Biochemist: The target is arsenate reductase from Francisellaceae, and the site is largely a stretch of loops rich in asparagine, serine, lysine and arginine. How does a binder compete with water for such a polar, positively charged surface? Ours is a helical minibinder of 82 residues.

Target sequence: MIKVFGINNCTSVRNTLKFFEEKDKKVEYVNLRQEKPTWQEMQKIKQIGHFETIDLFNSNGKLFAEMGLKDRFDSLSEEEAFKLLVTDALLFKRPLVVDGNYARTGWNKKEYEEKWG

Starting binder sequence: SREAELELTEILSAVLFMAERGNYDPAVLQSDAEAQLGDFLKENPDDAEARALYDTRAYGRPDALGQMLAMLRARRERVAAR

Modelled complex:
């Protein structure tokens, strides 16, 4: 079962869901505006995807900059960063995709075809 | 590169599609565009068109649509000329 975390009407998420539909892949969709991962779930996802904590954030985004995170992120513990991440779905790098022992963030047509094509 | 031209074309096309529907959430569209353009620019730091669009931070607003359409058309023409 492929699990996709995103926000409705996000273009990257729309592309991801359309890709899996065209490949007849069953997807569990989680709307980050309604439900966010627990700390324990995020720790498992980080391990699965071999993510650094910053990889889970939309670090190129205006909100990330406005919160002062560009300068302070390296001083945050993983738990402190998670507490910030769950305050606003727009802070998440979207989509976050988990498929068994594989996980990734973002949409990239070429990389999706290589993994699931 | 041709791959970079096609990748940015896909990003621009997706953003324009959502902006033209009229019932999108501008904050979501902006956040999404920032992520995709930022990732594109990490791999293609010299792309002046992507950099200019990223720096304006006006994605998905009506005042950006003309610029994005012009960029999309120009990139498609460059790919077709090869």
């Amino acid at each position: 079962m492929i699990k996709v975390f995103g926000i409705n009407n996000c273009t990257s998420v729309r592309n991801t869901l359309k890709f899996f539909e065209e490949k007849d892949k069953k997807v569990e969709y989680v709307n980050l505006r309604q439900e966010k991962p627990t700390w324990q779930e995020m720790q498992k996802i980080k391990q699965i995807g071999h993510f650094e904590t910053i990889d889970l954030f939309n670090s190129n985004g205006k909100l990330f900059a406005e919160m002062g995170l560009k300068d302070r992120f390296d001083s945050l513990s993983e738990e402190e960063a998670f507490k910030l991440l769950v305050t606003d779905a727009l802070l998440f790098k979207r989509p976050l995709v988990v498929d068994g022992n594989y996980a990734r963030t973002g949409w990239n047509k070429k990389e999706y075809e290589e993994k699931w094509g | 590169s041709r791959e970079a031209e096609l990748e940015l074309t896909e990003i621009l096309s997706a953003v324009l599609f959502m902006a033209e529907r009229g019932n999108y959430d501008p904050a979501v569209l902006q956040s999404d565009a920032e992520a995709q353009l930022g990732d594109f620019l990490k791999e293609n730091p010299d792309d002046a068109e992507a950099r200019a669009l990223y720096d304006t931070r006006a994605y998905g607003r009506p005042d950006a649509l003309g610029q994005m359409l012009a960029m999309l058309r120009a990139r498609r023409e460059r790919v077709a000329a090869r």

Structural biologist: Polar groups that give up water need partners in its place, so we can follow what each side chain meets. Each mutant is compared with the baseline, the best design so far. All the structures and outcomes are computed from models of the interface, and none is measured.

Biochemist: What happens with R57G?

Structural biologist: Arg57, on the binder's third helix, hydrogen-bonds to the backbone of target Asn60 and lies near the positive charge of target Lys70. The edit is predicted to be tolerated, with no gain, so the baseline stands. Glycine makes no lasting contact, and a salt bridge from binder Glu3 to target Lys110 also disappears. Relief of charge repulsion may offset those losses.

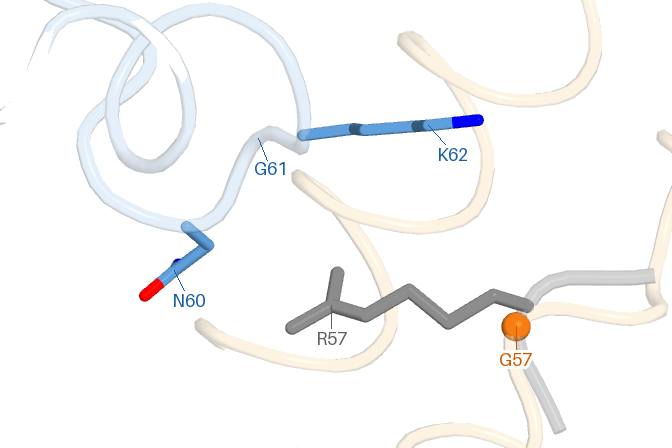
R57G is shown with target Asn60, Gly61 and Lys62, the old side chain in gray, the new in orange and target residues in blue. In every panel, a dashed line is a polar contact in that particular model; the text goes by what most predictions agree on, which may be fewer bonds.

Biochemist: And M18W+D32Y?

Structural biologist: Met18, on the binder's first helix, rests against target Asn9 and Thr11. Asp32, on the second, sits against target Cys10 and Thr11 and hydrogen-bonds to the side chains and backbone of Thr11 and Ser12. The pair is predicted to be damaging. The mutant cannot be placed reliably on the target, and either bulky ring could be responsible.

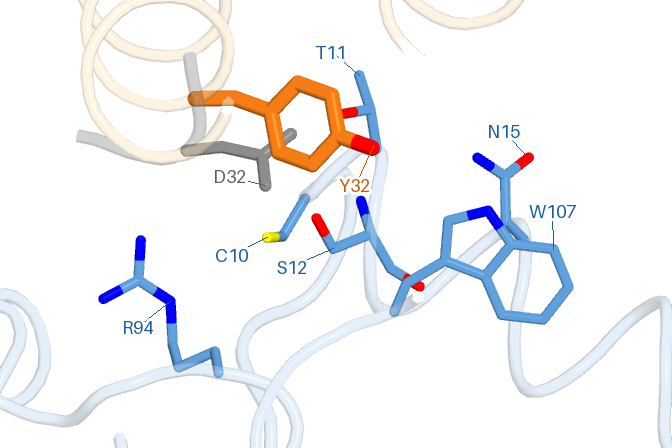
D32Y is overlaid on the earlier design's pose, with target Cys10, Thr11, Ser12, Asn15, Arg94 and Trp107.

Biochemist: What about D32H alone?

Structural biologist: This replaces the same aspartate, with its bonds to target Thr11 and Ser12, and is computed to be unfavorable. No dependable binding arrangement emerges. A compact carboxylate can accept hydrogen bonds from backbone amides and hydroxyls together, which histidine probably cannot reproduce here.

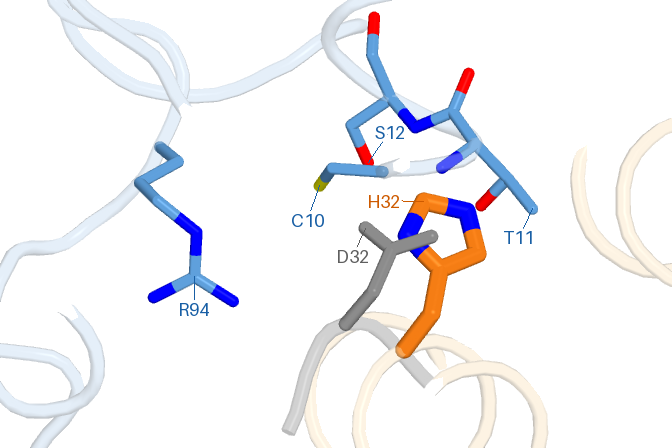
D32H is overlaid on the earlier design's pose, beside target Cys10, Thr11, Ser12 and Arg94.

Biochemist: How does G38H fare?

Structural biologist: Gly38, on the binder's second helix, only grazes target Asn60. Histidine there is predicted to be damaging, and the binder's placement becomes uncertain. Perhaps the absence of a side chain lets the helix approach that target loop.

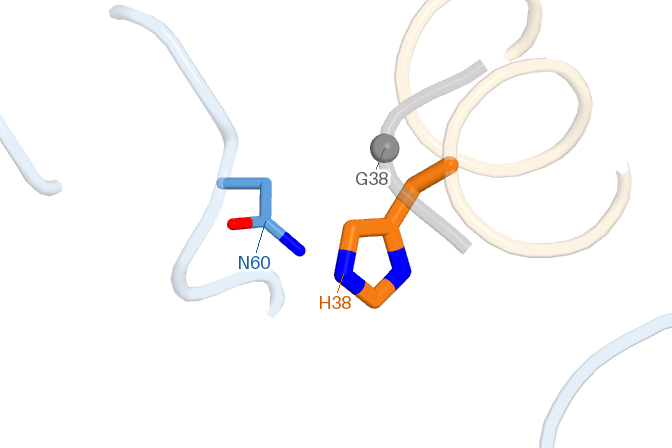
G38H is shown beside target Asn60.

Biochemist: What comes of E10D+D32L?

Structural biologist: Binder Glu10, on the first helix, brushes target Lys109, while binder Asp32 holds target Thr11 and Ser12. This mutant is computed to be unfavorable, with no trustworthy geometry. Leucine's side chain cannot hydrogen-bond, so the result fits the other Asp32 replacements, although shortening Glu10 may contribute.

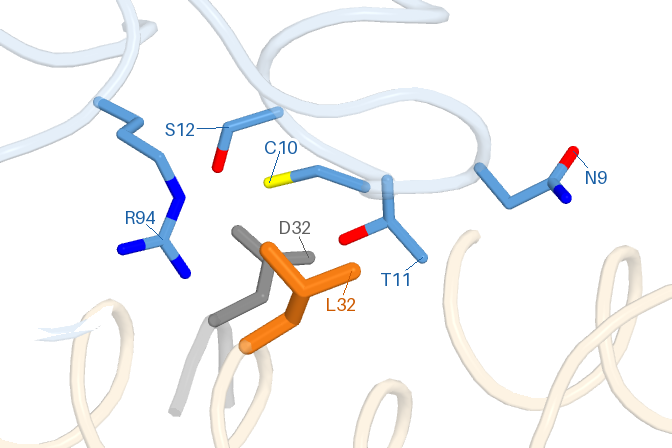
D32L is overlaid on the earlier design's pose, among target Asn9, Cys10, Thr11, Ser12 and Arg94.

Biochemist: And A14L?

Structural biologist: Ala14, on the binder's first helix, lies against target Thr11. The edit is predicted to be damaging, so the starting design remains the baseline. The modelled complex is too uncertain to read contacts from, but a branched, nonpolar side chain may fit poorly among these polar neighbors.

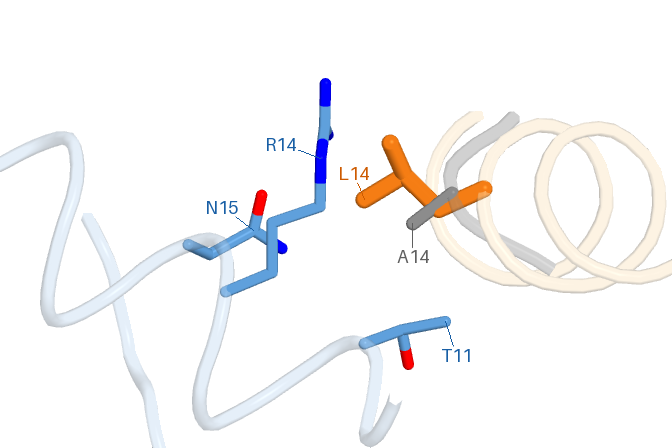
A14L is shown with target Thr11, Arg14 and Asn15.

Biochemist: What does A35S do?

Structural biologist: Ala35, on the binder's second helix, touches target Lys93. Serine is predicted to be advantageous and enters the baseline. Its hydroxyl hydrogen-bonds to that lysine, apparently supplying a polar partner for very little added bulk.

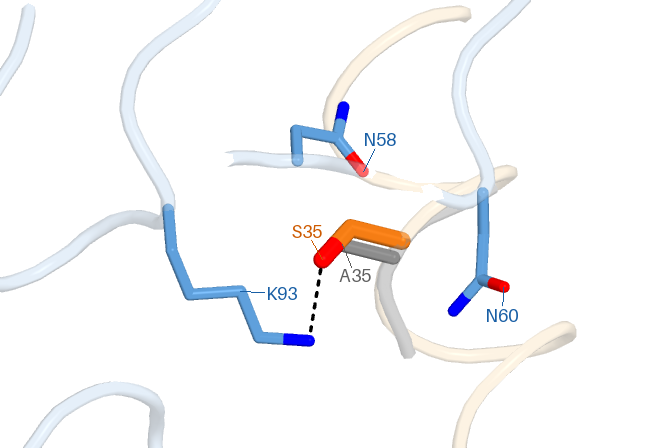
A35S is shown with target Asn58, Asn60 and Lys93.

Biochemist: How about the charge reversal R21E?

Structural biologist: Arg21, on the binder's first helix, is near target Arg14 in the starting design, though it has no stable contact in the current baseline. The reversal is computed to be favorable and is carried forward. Glu21 has no stable contact either, so direct contacts don't explain the gain. Replacing repulsion with longer-range attraction is a plausible reason.

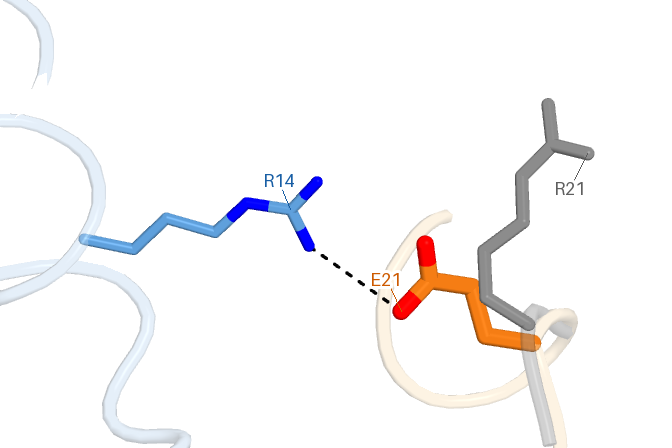
R21E is shown with target Arg14.

Biochemist: And R61G?

Structural biologist: Binder Arg61 sits in a loop, without a consistent partner on the target. The edit is predicted to be advantageous and joins the baseline. The new glycine just brushes target Lys62, while binder Phe17 loses its contact with target Arg14. Neither accounts for the improvement, which might come from less positive charge or a more flexible loop.

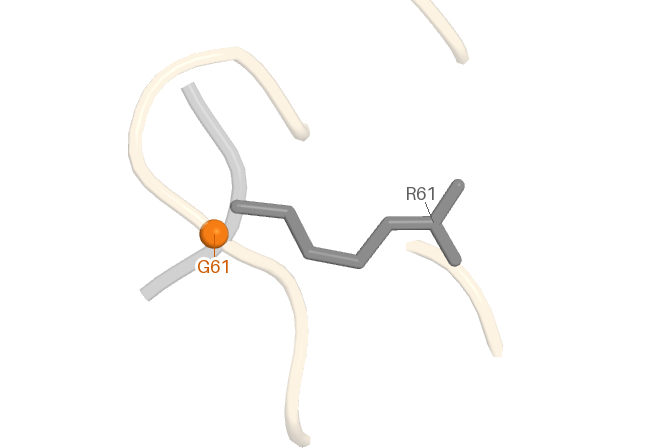
R61G is shown with no target residue near enough to draw.

Biochemist: What happens with A14Q?

Structural biologist: Binder Ala14 still rests on target Thr11. Glutamine is predicted to be tolerated, but brings no advantage and is not kept. It preserves that contact and hydrogen-bonds to target Asn15, while binder Tyr54 gains a hydrogen bond to target Asn60. Size alone therefore seems unlikely to explain the leucine result, although the baselines differ. Polarity or shape may matter more.

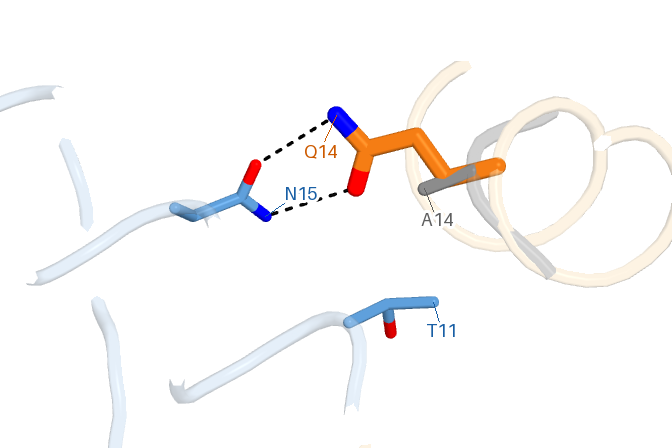
A14Q is shown beside target Thr11 and Asn15.

Biochemist: What about A58M?

Structural biologist: Ala58, on the binder's third helix, has no sustained contact with the target. Methionine is computed to be favorable, and this mutant becomes the baseline. The longer side chain lies against target Gly61 and Lys62. Binder Glu34 and Ser35 gain hydrogen bonds to target Asn58, and the Ser35 backbone bonds to target Asn60, while the backbone of binder Ser31 releases Asn58. Methionine probably fills unused space and settles the binder against this loop.

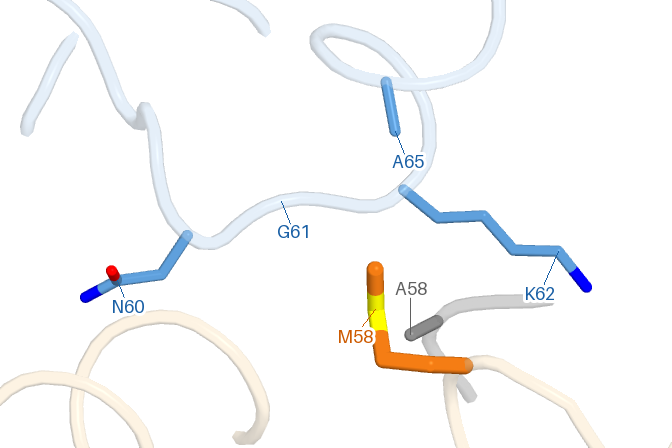
A58M is shown with target Asn60, Gly61, Lys62 and Ala65.

Biochemist: How does S35Y compare?

Structural biologist: Binder Ser35 now bonds to target Asn58 and, through its backbone, to target Asn60. Tyrosine is predicted to be severely damaging and is discarded. In the model it presses against target Ser12, Asn58, Lys93 and Arg94, hydrogen-bonding to Ser12 and the Arg94 backbone. Touching more is no guarantee of fitting better: the ring likely crowds a polar space suited to a small residue.

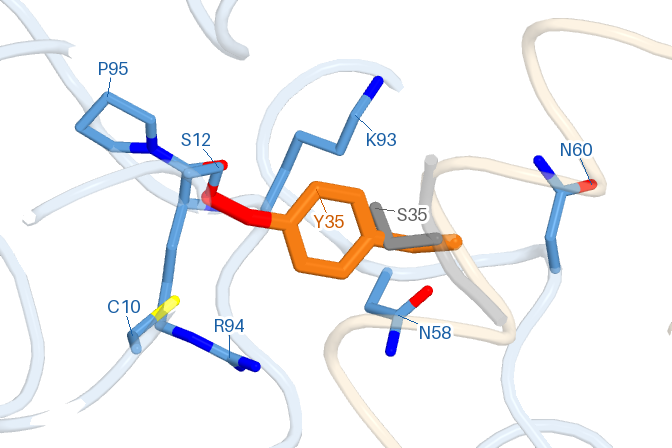
S35Y is shown among target Cys10, Ser12, Asn58, Asn60, Lys93, Arg94 and Pro95.

Biochemist: And F17E+R57L?

Structural biologist: In this baseline, Phe17 on the binder's first helix again leans on target Arg14, and binder Arg57 lies against the similarly charged target Lys62. Together the edits are predicted to be advantageous, and both are kept. Glu17 finds no steady partner, and Leu57 only skims Lys62. Binder Glu21 now forms a salt bridge with target Arg14, and binder Met18 extends its packing to target Cys10 and Arg14, although binder Glu34 loses its bond to target Asn58. Both edits make the binder more negative, which may suit this site, but neither can be credited alone.

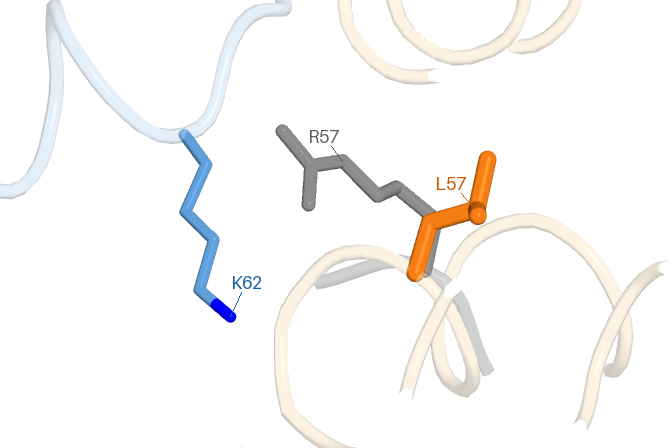
R57L is shown beside target Lys62.

Biochemist: What does S35D give?

Structural biologist: Binder Ser35 retains its bonds to target Asn58 and Asn60. Aspartate is computed to be about neutral, so serine stays. Asp35 touches target Asn58, bonds to Asn60 through side chain and backbone, and forms a salt bridge with target Lys93. The cost of stripping water from a carboxylate may cancel what the bridge offers.

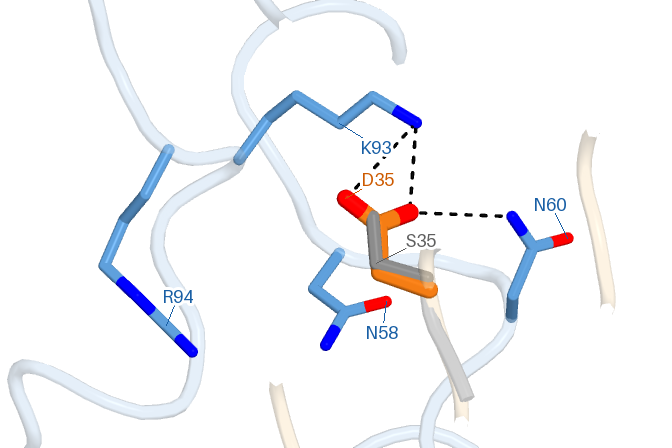
S35D is shown with target Asn58, Asn60, Lys93 and Arg94.

Biochemist: And next door, Q36H?

Structural biologist: Gln36, on the binder's second helix, hydrogen-bonds to target Thr11 and Ser12. The edit is computed to be unfavorable and is dropped. Histidine keeps those partners and packs against Ser12, while the hydroxyl of binder Ser35 switches from target Asn58 to Lys93. These contacts offer no clear explanation, though a rigid ring may fit less comfortably than a flexible amide.

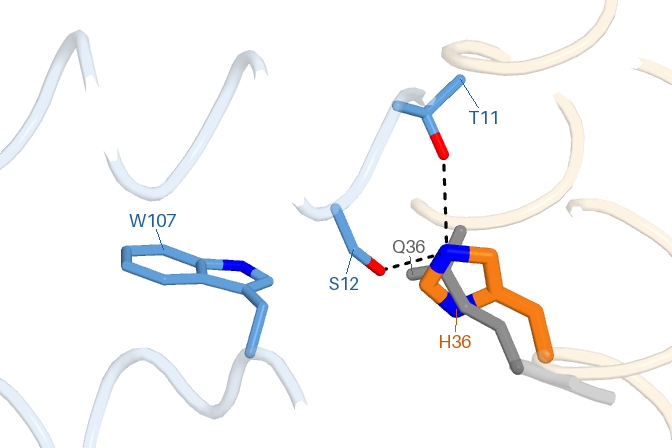
Q36H is shown with target Thr11, Ser12 and Trp107.

Biochemist: What about Y54N?

Structural biologist: Tyr54, on the binder's third helix, hydrogen-bonds to the backbone of target Asn60. Asparagine is predicted to be tolerated, leaving the baseline unchanged. It also bonds to Asn60, as does the backbone of binder Glu34. Meanwhile binder Ser35 loses its bonds to target Asn58 and Asn60, and binder Gln36 trades its bond to target Ser12 for simple packing. Gains and losses seem to balance.

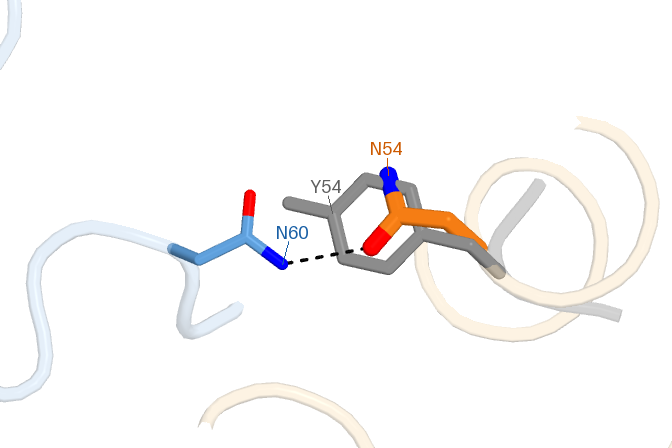
Y54N is shown beside target Asn60.

Biochemist: How does M18V+A27P fare?

Structural biologist: Binder Met18 spreads across target Asn9, Cys10, Thr11 and Arg14, and Ala27, on the binder's second helix, scarcely reaches target Leu90. The pair is predicted to be tolerated, without improvement, and is not adopted. Valine keeps only the Thr11 and Arg14 contacts, and proline meets Leu90 just as lightly. Proline is probably accommodated because it sits near the start of the helix.

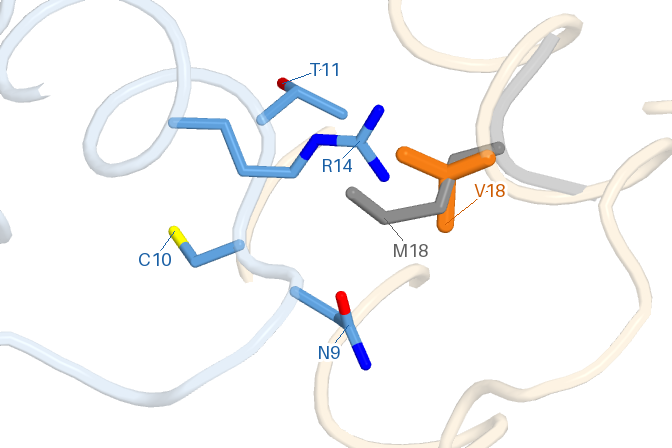
M18V is shown with target Asn9, Cys10, Thr11 and Arg14.

Biochemist: Which design ranks highest overall?

Structural biologist: The one carrying F17E+R21E+A35S+R57L+A58M+R61G. It is computed to be far more favorable than the start, and its interface is predicted with confidence.

Final binder sequence: SREAELELTEILSAVLEMAEEGNYDPAVLQSDAESQLGDFLKENPDDAEARALYDTLMYGGPDALGQMLAMLRARRERVAAR

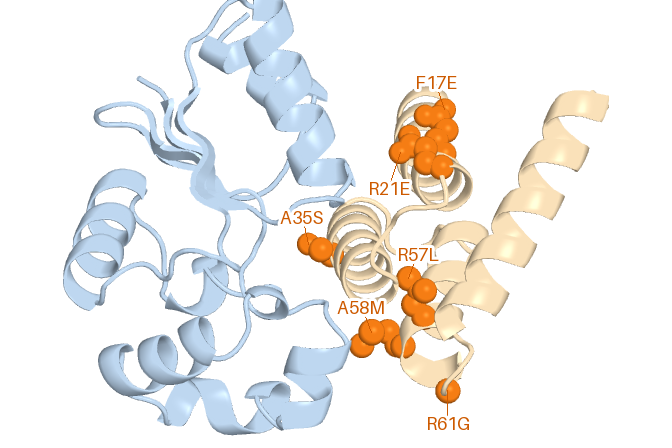
The whole final complex is shown with the target in pale blue, the binder in pale orange and side chains that differ from the start as orange spheres.

Biochemist: So what does this target want from a binder?

Structural biologist: The predictions favor a polar second helix at the center. Binder Asp32 and Gln36 engage target Thr11 and Ser12, and every mutant replacing either ranks lower. Position 35 favors a small polar side chain, serine or aspartate. Nearby, binder Val28 covers target Ile7 and Cys10, and binder Ser31 bonds to target Asn58 and Arg94, though neither is varied here.

Around that center, the predictions favor fewer arginines and well-placed acids: binder Glu10, Glu21, Asp25 and Asp39 pair with target Lys109, Arg14, Arg33 and Lys93, respectively. They also favor methionine at binder position 58, which joins Glu34 against target Gly61 and Lys62. Binder positions 18 and 54 appear to allow some smaller side chains.

The choices they disfavor in the binder are leucine at 14, histidine at 36 or 38, loss of the carboxylate at 32 and, most strongly, the bulk of tyrosine at 35.